The target was a BTB domain-containing protein from the catfish family Ictaluridae, possibly a single domain of it: MNYYSYSSQLCDVIIEVEGTHFHAHRSVLCELSPYFRALFVRWNSPGQFIYTIPGVAQKIMKSIIQYGYSQRIRITRKNVQALLEAADYLLVEDIVHLCGQFLEK

The starting binder was a nanobody of 120 residues: QVQLQESGGGLVQPGGSLRLSCAASGLIGSRYFMSWYRQAPGKERELVATTYSGTSSTQYADSVKGRFTISRDNAKNTVSLQMNSLKPEDTAVYYCNLAELYRRSVSDYWGQGTQVTVSS

Predicted complex (target, then binder):
């Protein structure tokens, strides 16, 4: 896959959560989440670079975005429920599955 | 098959209020946007307000922010648009849209539209 093209591109979108700005790539977020794909296609005004996402804690969003780049995520007893809720909300099926597996232990 | 039925359009004086309603029926998934769009004569259709099924989050076009409020009733699968302080510039056909999200696609459903006319 085009792994190196993602790392060589300048960030082109900001995700704002609880006042925190996460600089990211639209292509990565679109592949990660059907929610972001629909958001960027449908709510894309000229000059729109910042998207505020309510209902997700900043630590949780950071973990989910990082998963989009690395395909790695740390799931713990402290974060699993919040991660599951956010991943379900954003339609990140891989994280939903991983959280479910963790909870079955 | 999702079907959308709008209601609440009409003629109103500047400064007045209207409440639009959109009832959705049929098999609806759990992840979707419900939105209001509008189209004035000779202009492109524009997104006015949107809400997402999984949260109470809302977004508004700058031109209506502070005057319009979108709200959703999950029990009735209904979205409403409360339009206050109406101006002649708000005159348009208002369309309800439901955009259902899937892993690799979006299914769009549209209502027939309802006319809002703001005239002195």
């Amino acid at each position: 896959m085009n792994y190196y093209s993602y790392s060589s591109q300048l960030c082109d979108v900001i995700i704002e959560v609880e006042g925190t700005h996460f600089h990211a790539h639209r292509s990565v977020l679109c592949e990660l989440s059907p929610y972001f794909r629909a958001l960027f296609v449908r709510w894309n005004s000229p000059g729109q670079f910042i998207y505020t996402i309510p209902g997700v804690a900043q630590k949780i969003m950071k973990s989910i975005i990082q998963y989009g780049y690395s395909q790695r995520i740390r799931i713990t007893r402290k974060n699993v429920q919040a991660l599951l809720e956010a991943a379900d909300y954003l339609l990140v099926e891989d994280i939903v599955h991983l959280c479910g597996q963790f909870l079955e232990k | 098959q999702v079907q959308l039925q709008e209601s609440g359009g009409g003629l109103v004086q500047p400064g007045g209020s209207l409440r639009l309603s959109c009832a959705a029926s049929g098999l609806i998934g759990s992840r979707y946007f419900m939105s209001w769009y509008r189209q004035a004569p000779g202009k492109e259709r524009e997104l006015v307000a949107t809400t997402y099924s999984g949260t109470s989050s809302t977004q508004y076009a700058d031109s209506v922010k502070g005057r319009f409020t979108i709200s959703r009733d999950n029990a009735k699968n209904t979205v409403s648009l409360q339009m206050n302080s109406l101006k002649p510039e708000d005159t348009a056909v208002y369309y309800c849209n439901l955009a259902e999200l899937y892993r690799r696609s979006v299914s769009d459903y549209w209502g027939q539209g309802t006319q809002v006319t703001v005239s002195s």

The site was largely helical. The target offered nonpolar and aromatic surface at P34, Y35, A38, V41, W43, Y89 and L91, positive charge at R37 and R42, and negative charge at E31, D88, E93 and D94. Numbering runs sequentially along each chain, not by an antibody scheme, and residues belong to the binder unless assigned to the target.

All structures and effects on binding were computed, and none was tested by experiment. Each design was made from the parent sequence, the best found up to that point, and its edits were kept only if it improved on that parent.

The first design combined R31→K, A99→I, V106→I and D108→Q, and predicted affinity rose sharply. In CDR1, K31 kept the salt bridge to target D88 but lost a hydrogen bond to its backbone. In CDR3, I99 lay against target A38 where alanine had met R42, and I106 covered target P34, R37, A38 and V41 where valine had only grazed the surface. Q108 gave up a salt bridge to target R42, and the pose shifted, rearranging the hydrogen bonds to that arginine. Added nonpolar packing probably outweighed the polar losses, though no edit was isolated. This became the parent sequence.

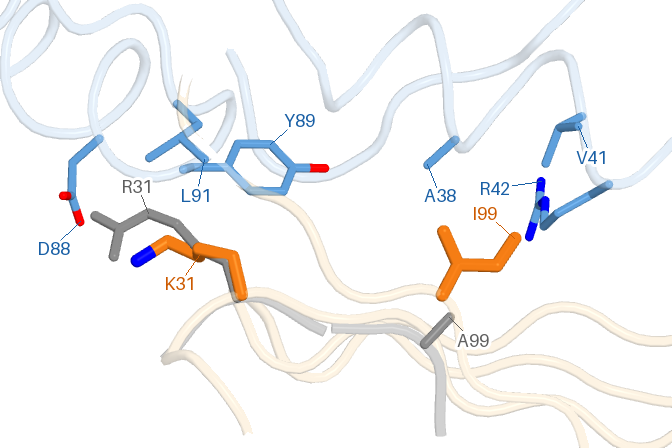
R31→K and A99→I near target A38, R42, D88 and L91, with old side chains in gray, new ones in orange and target residues in blue. The close-ups each come from a single predicted structure, whose polar contacts are dashed; the description keeps to bonds found in a majority of the models.

F33→Y, T50→M, Y52→L and S105→T were predicted to impair binding severely. In the parent, F33 rested on target Y35, A38 and R42, and T50 hydrogen-bonded to that arginine. Y52, in CDR2, lay against target Y35 and Y89 and hydrogen-bonded to the latter's backbone. Leucine has neither ring nor hydroxyl, but the variant had no reliable pose in which to confirm a cause.

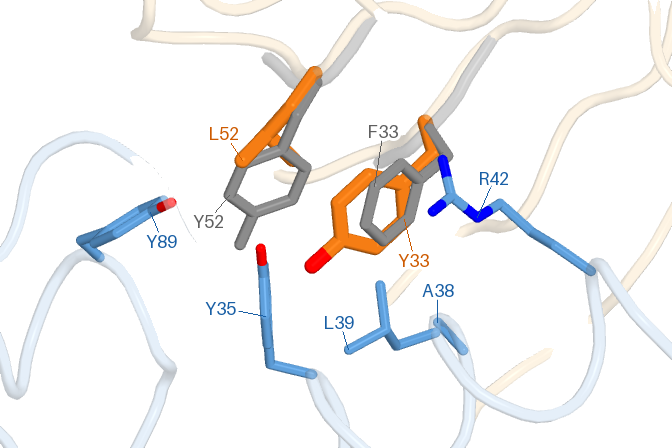
F33→Y and Y52→L, laid onto the parent's pose, with target Y35, A38, R42 and Y89.

With Y52→W and L101→M, predicted affinity fell steeply. L101 had fitted against target P34, Y35 and A38, sharing that tyrosine with binder Y52. The complex could not be modeled with confidence; a larger ring or a more flexible chain may have spoiled the fit.

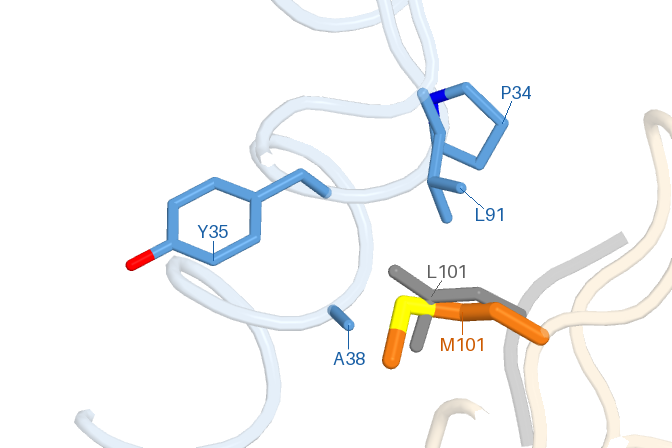
L101→M beside target P34, Y35, A38 and L91.

The set F33→V, T55→L, Q59→W and S105→L was predicted to be highly damaging, and no dependable pose emerged. Valine removed the ring lying on target Y35, leucine enlarged a residue touching target Y89, and tryptophan replaced a hydrogen-bond partner of target R42. Any of these could have contributed.

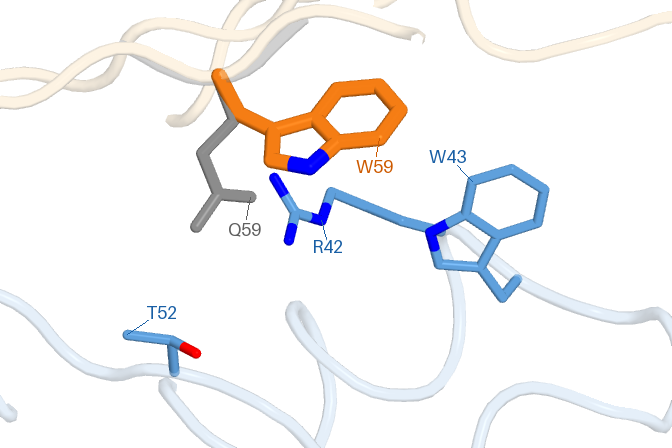
Q59→W, superimposed on the parent's pose, with target R42, W43 and T52.

A design carrying F33→Y, T50→W, T55→W and R103→H lost much predicted affinity and could not be placed securely. The tryptophans may have crowded target R42 and Y89, which the small threonines had contacted. Histidine, shorter and mostly neutral, was unlikely to preserve the salt bridge from R103 to target E93.

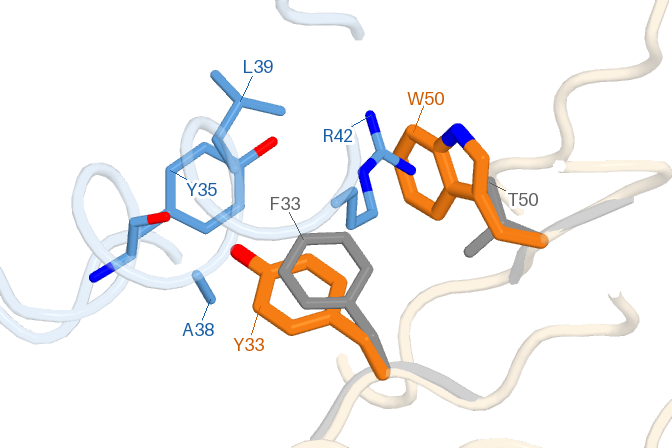
F33→Y and T50→W, laid onto the parent's pose, near target Y35, A38, L39 and R42.

Pairing Y52→A with G54→L was predicted to impair binding greatly. Alanine deleted the ring that met target Y35 and Y89, while leucine added bulk where glycine had just reached target Y89. Lost aromatic packing was a plausible cause, although the pose was uncertain.

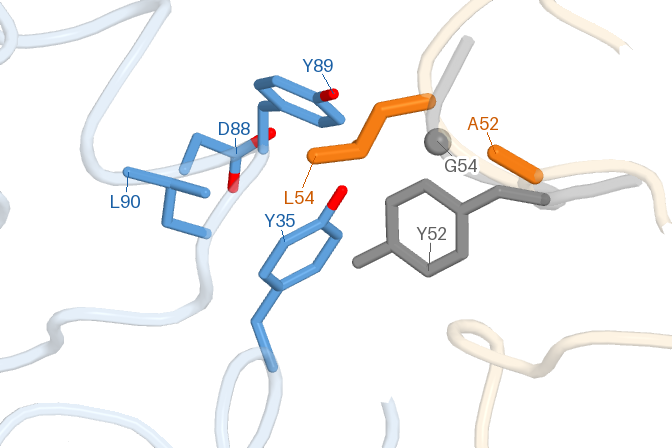
Y52→A and G54→L, overlaid on the parent's pose, with target Y35, D88 and Y89.

K31→R, Y52→N, T55→G and Y102→F lowered predicted affinity drastically and left no trustworthy pose. Arginine had already paired with target D88 in the starting binder, and Y102 only brushed target P34 and L91. Suspicion therefore fell on the CDR2 edits, both at contacts with target Y89, and particularly on the loss of the Y52 ring.

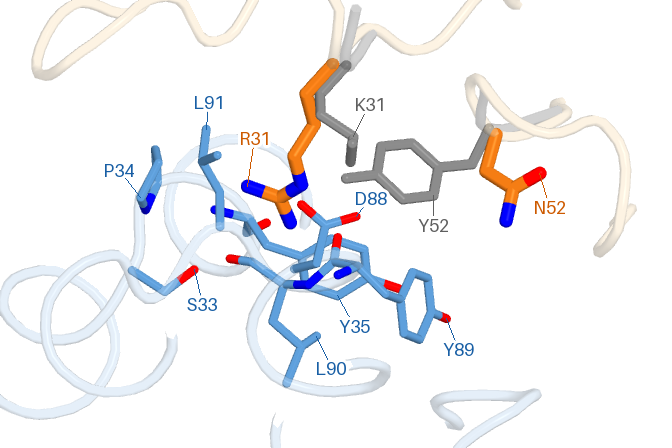
K31→R and Y52→N, placed on the parent's pose, near target Y35, D88, Y89 and L91.

Together, Y52→W, R103→H, R104→D and Q108→W were predicted to be very damaging. R104 and Q108 had been marginal contacts, whereas Y52 engaged two target tyrosines and R103 paired with target E93. Disturbing those two seemed the likelier explanation, but the binding geometry was unresolved.

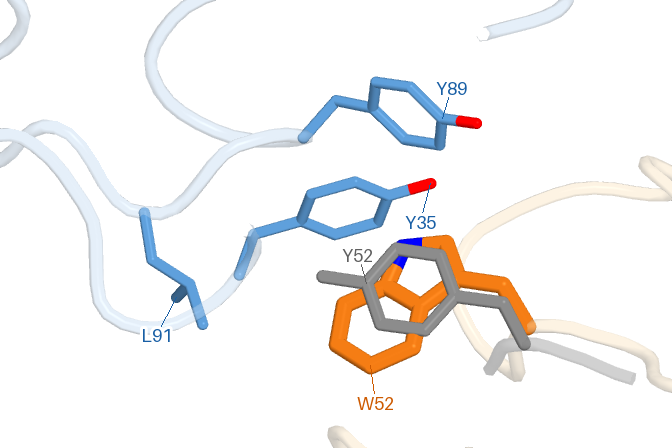
Y52→W beside target Y35, Y89 and L91.

K31→H with G54→R was predicted to improve binding. H31 stayed against target D88 and L91, exchanging the lysine's salt bridge for a hydrogen bond to the aspartate's backbone. R54 supplied its own salt bridge to target D88 and lay along target Y89, which glycine had scarcely reached. Engaging the aspartate through both backbone and side chain may explain the gain. Both edits entered the parent sequence.

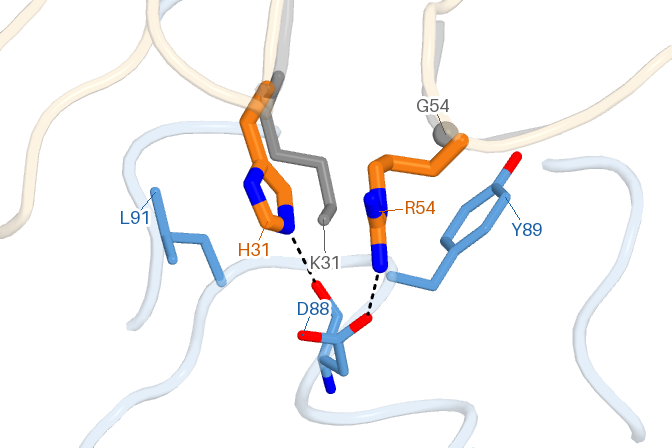
K31→H and G54→R with target D88, Y89 and L91.

After R54→I, Q59→L, L101→F and R103→G, predicted affinity dropped sharply. Removing the arginines abolished salt bridges to target D88, E93 and D94. L59 still met target W43, but F101 traded target Y35 for L91, and I106 lost its hold on target A38 and V41. The new nonpolar side chains apparently could not offset the lost charge pairing and packing.

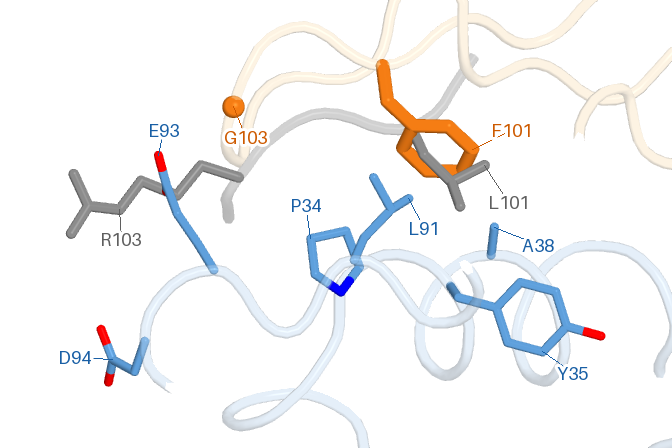
L101→F and R103→G near target P34, Y35, L91, E93 and D94.

The edits Y52→I, I99→Q, Y102→F and Q108→F were predicted to weaken binding greatly. No convincing complex was obtained. Besides removing the ring and hydroxyl of Y52, this design put a polar amide where I99 had rested on target A38 and R42, probably a poor exchange.

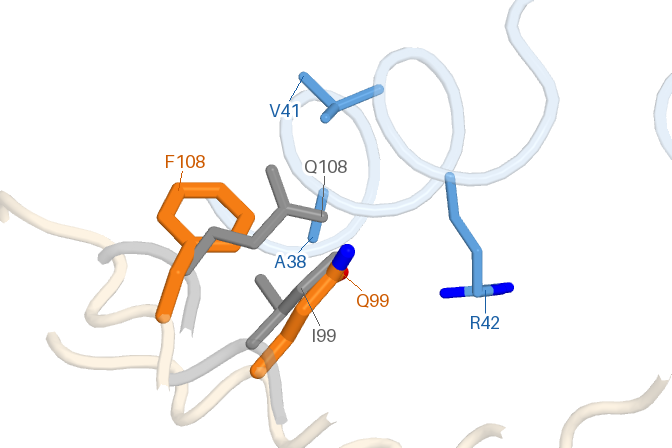
I99→Q and Q108→F beside target A38, V41 and R42.

H31→M, T50→E, Y52→M and Q108→W brought a large fall in predicted affinity. T50 had touched target R42 and W43, so glutamate might have found a charge partner, but there was no credible pose to show one. The contacts of H31 and Y52, including hydrogen bonds to the backbone of target D88 and Y89, were put at risk together.

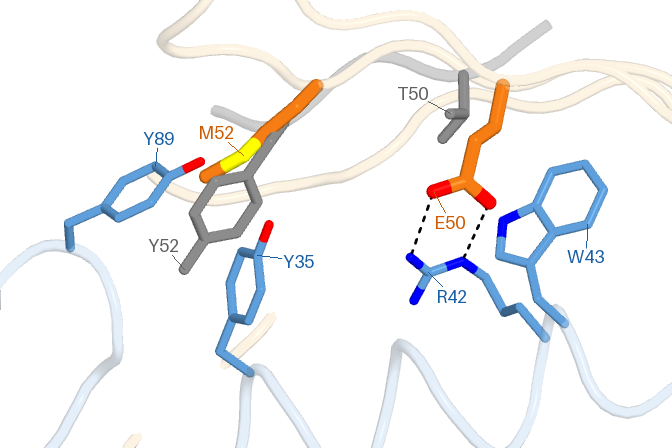
T50→E and Y52→M with target Y35, R42, W43 and Y89.

T58→P and S107→E were predicted to be tolerated, leaving binding about the same. Neither position made a lasting contact with the target before or after. The parent sequence was retained.

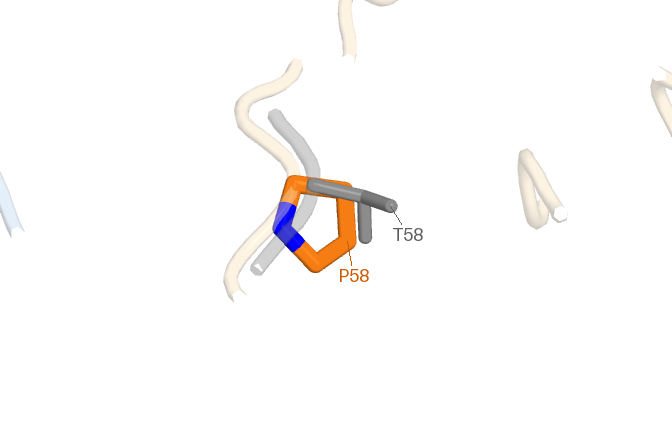
T58→P, with no target residue near enough to be drawn.

The pair Y52→R and R54→E was predicted to be severely damaging. The pose was indeterminate, but glutamate would be expected to repel target D88, the former partner of R54, and arginine was unlikely to reproduce the fit of Y52 against target Y35 and Y89.

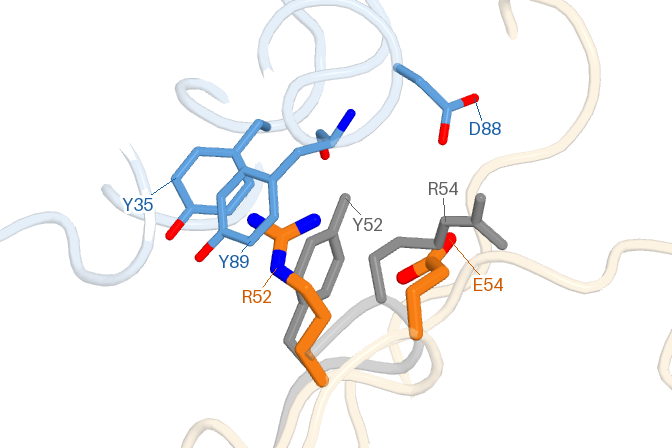
Y52→R and R54→E, laid onto the parent's pose, with target Y35, D88 and Y89.

With I99→V, R104→Y, I106→L and Q108→Y, predicted affinity fell. The shorter V99 lost target A38 and hardly reached R42, while L106 kept target R37 and A38 but lost V41. Both new tyrosines made only glancing contact, and framework Y37 lost a hydrogen bond to the backbone of target R42. The size and branching of the isoleucines seemed to suit this helix better.

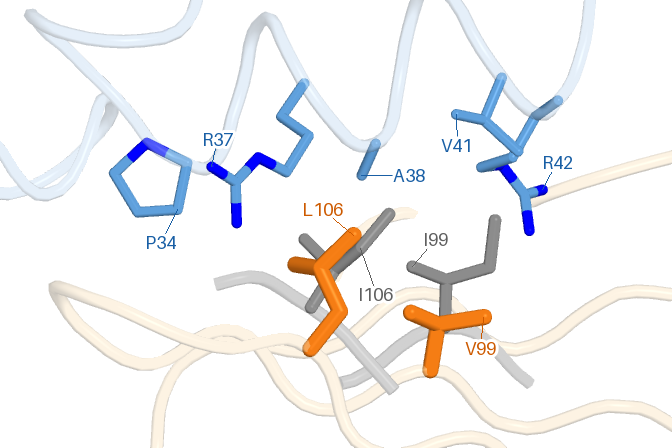
I106→L and I99→V along target P34, R37, A38, V41 and R42.

The combination T55→G, S56→T, T58→P and S107→E was predicted to be advantageous. The contacts did not explain this: G55 touched target Y89 less than threonine had, and the other positions made no persistent contact. Since the last two edits had been neutral as a pair, a change in CDR2 shape involving position 55 or 56 was one possibility. All four passed into the parent sequence.

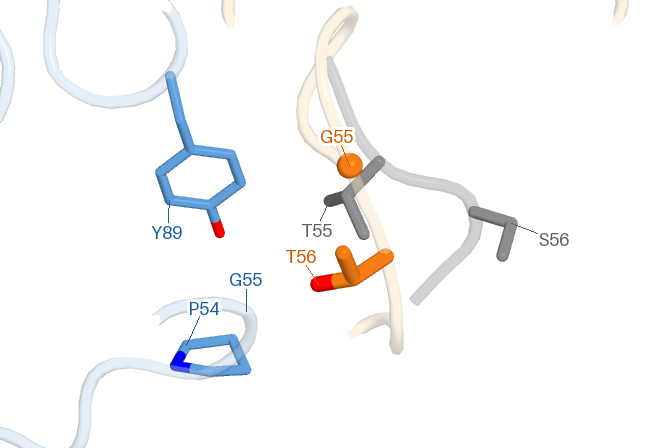
T55→G and S56→T near target P54, G55 and Y89.

G55→A and L101→Y were predicted to impair binding profoundly, with no well-defined pose. Tyrosine may have been too large or polar for the place L101 occupied on target P34 and Y35, or alanine may have restricted the loop beside target Y89.

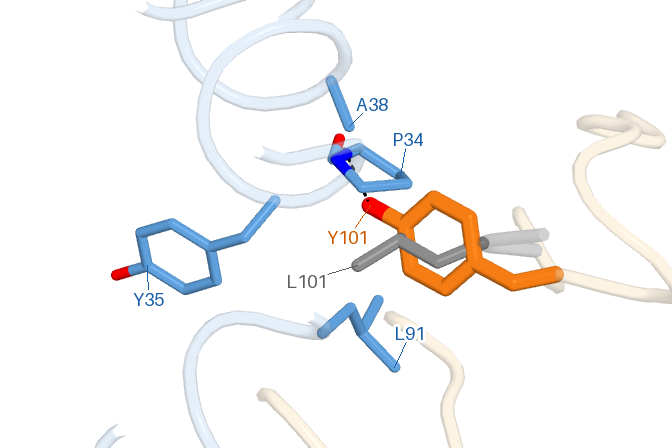
L101→Y beside target P34, Y35, A38 and L91.

The reversions H31→R and T56→S lowered predicted affinity. R31 kept the histidine's contacts with target D88 and L91 and added a salt bridge to the aspartate, T50 gained contact with target R42, and position 56 still made no stable contact. These changes did not account for the decline.

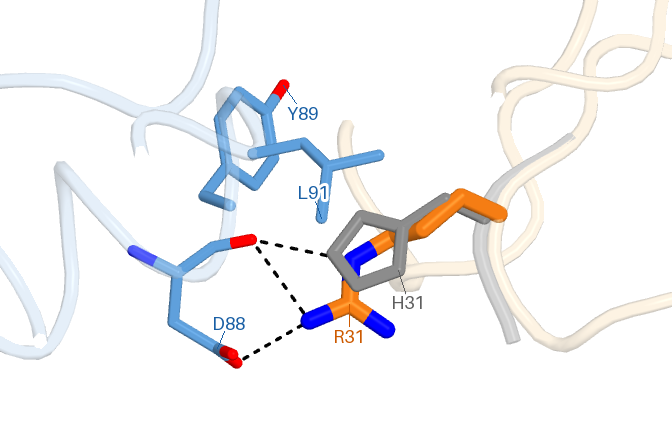
H31→R with target D88, Y89 and L91.

The best design, confidently modeled and predicted to bind far better than the start, carried R31→H, G54→R, T55→G, S56→T, T58→P, A99→I, V106→I, S107→E and D108→Q: QVQLQESGGGLVQPGGSLRLSCAASGLIGSHYFMSWYRQAPGKERELVATTYSRGTSPQYADSVKGRFTISRDNAKNTVSLQMNSLKPEDTAVYYCNLIELYRRSIEQYWGQGTQVTVSS

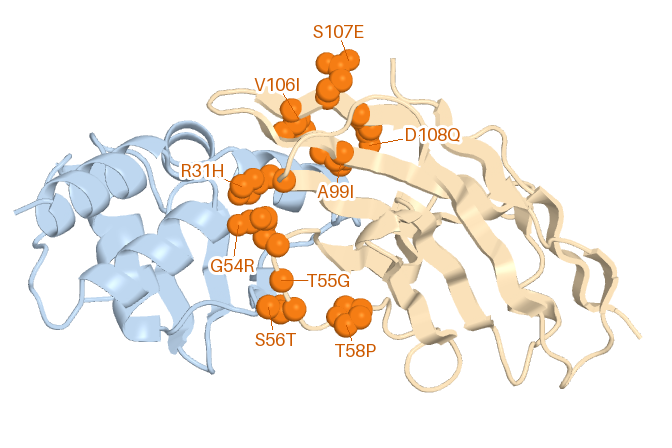
The whole final complex, with the target in pale blue, the binder in pale orange and side chains that differ from the start as orange spheres.

Against this target, the predictions favored a closely fitted nonpolar center: F33 on target Y35, A38 and R42; Y52 on target Y35 and Y89, with a hydrogen bond to the latter's backbone; and branched aliphatic side chains, I99, L101 and I106, along the target surface from P34 to R42. Binder Y37, L47, T50 and Q59 gathered around target R42 and W43. At the acidic patches, the favored arrangement placed H31 and R54 on target D88, R103 on target E93 and D94, and R104 on target E31.

The predictions disfavored every design that replaced F33, T50, Y52, L101, or the arginine at 54 or 103, although such edits always came with others and their separate costs remained unknown. They gave no support to adding bulky aromatic residues, and an extra salt bridge did not by itself guarantee higher predicted affinity.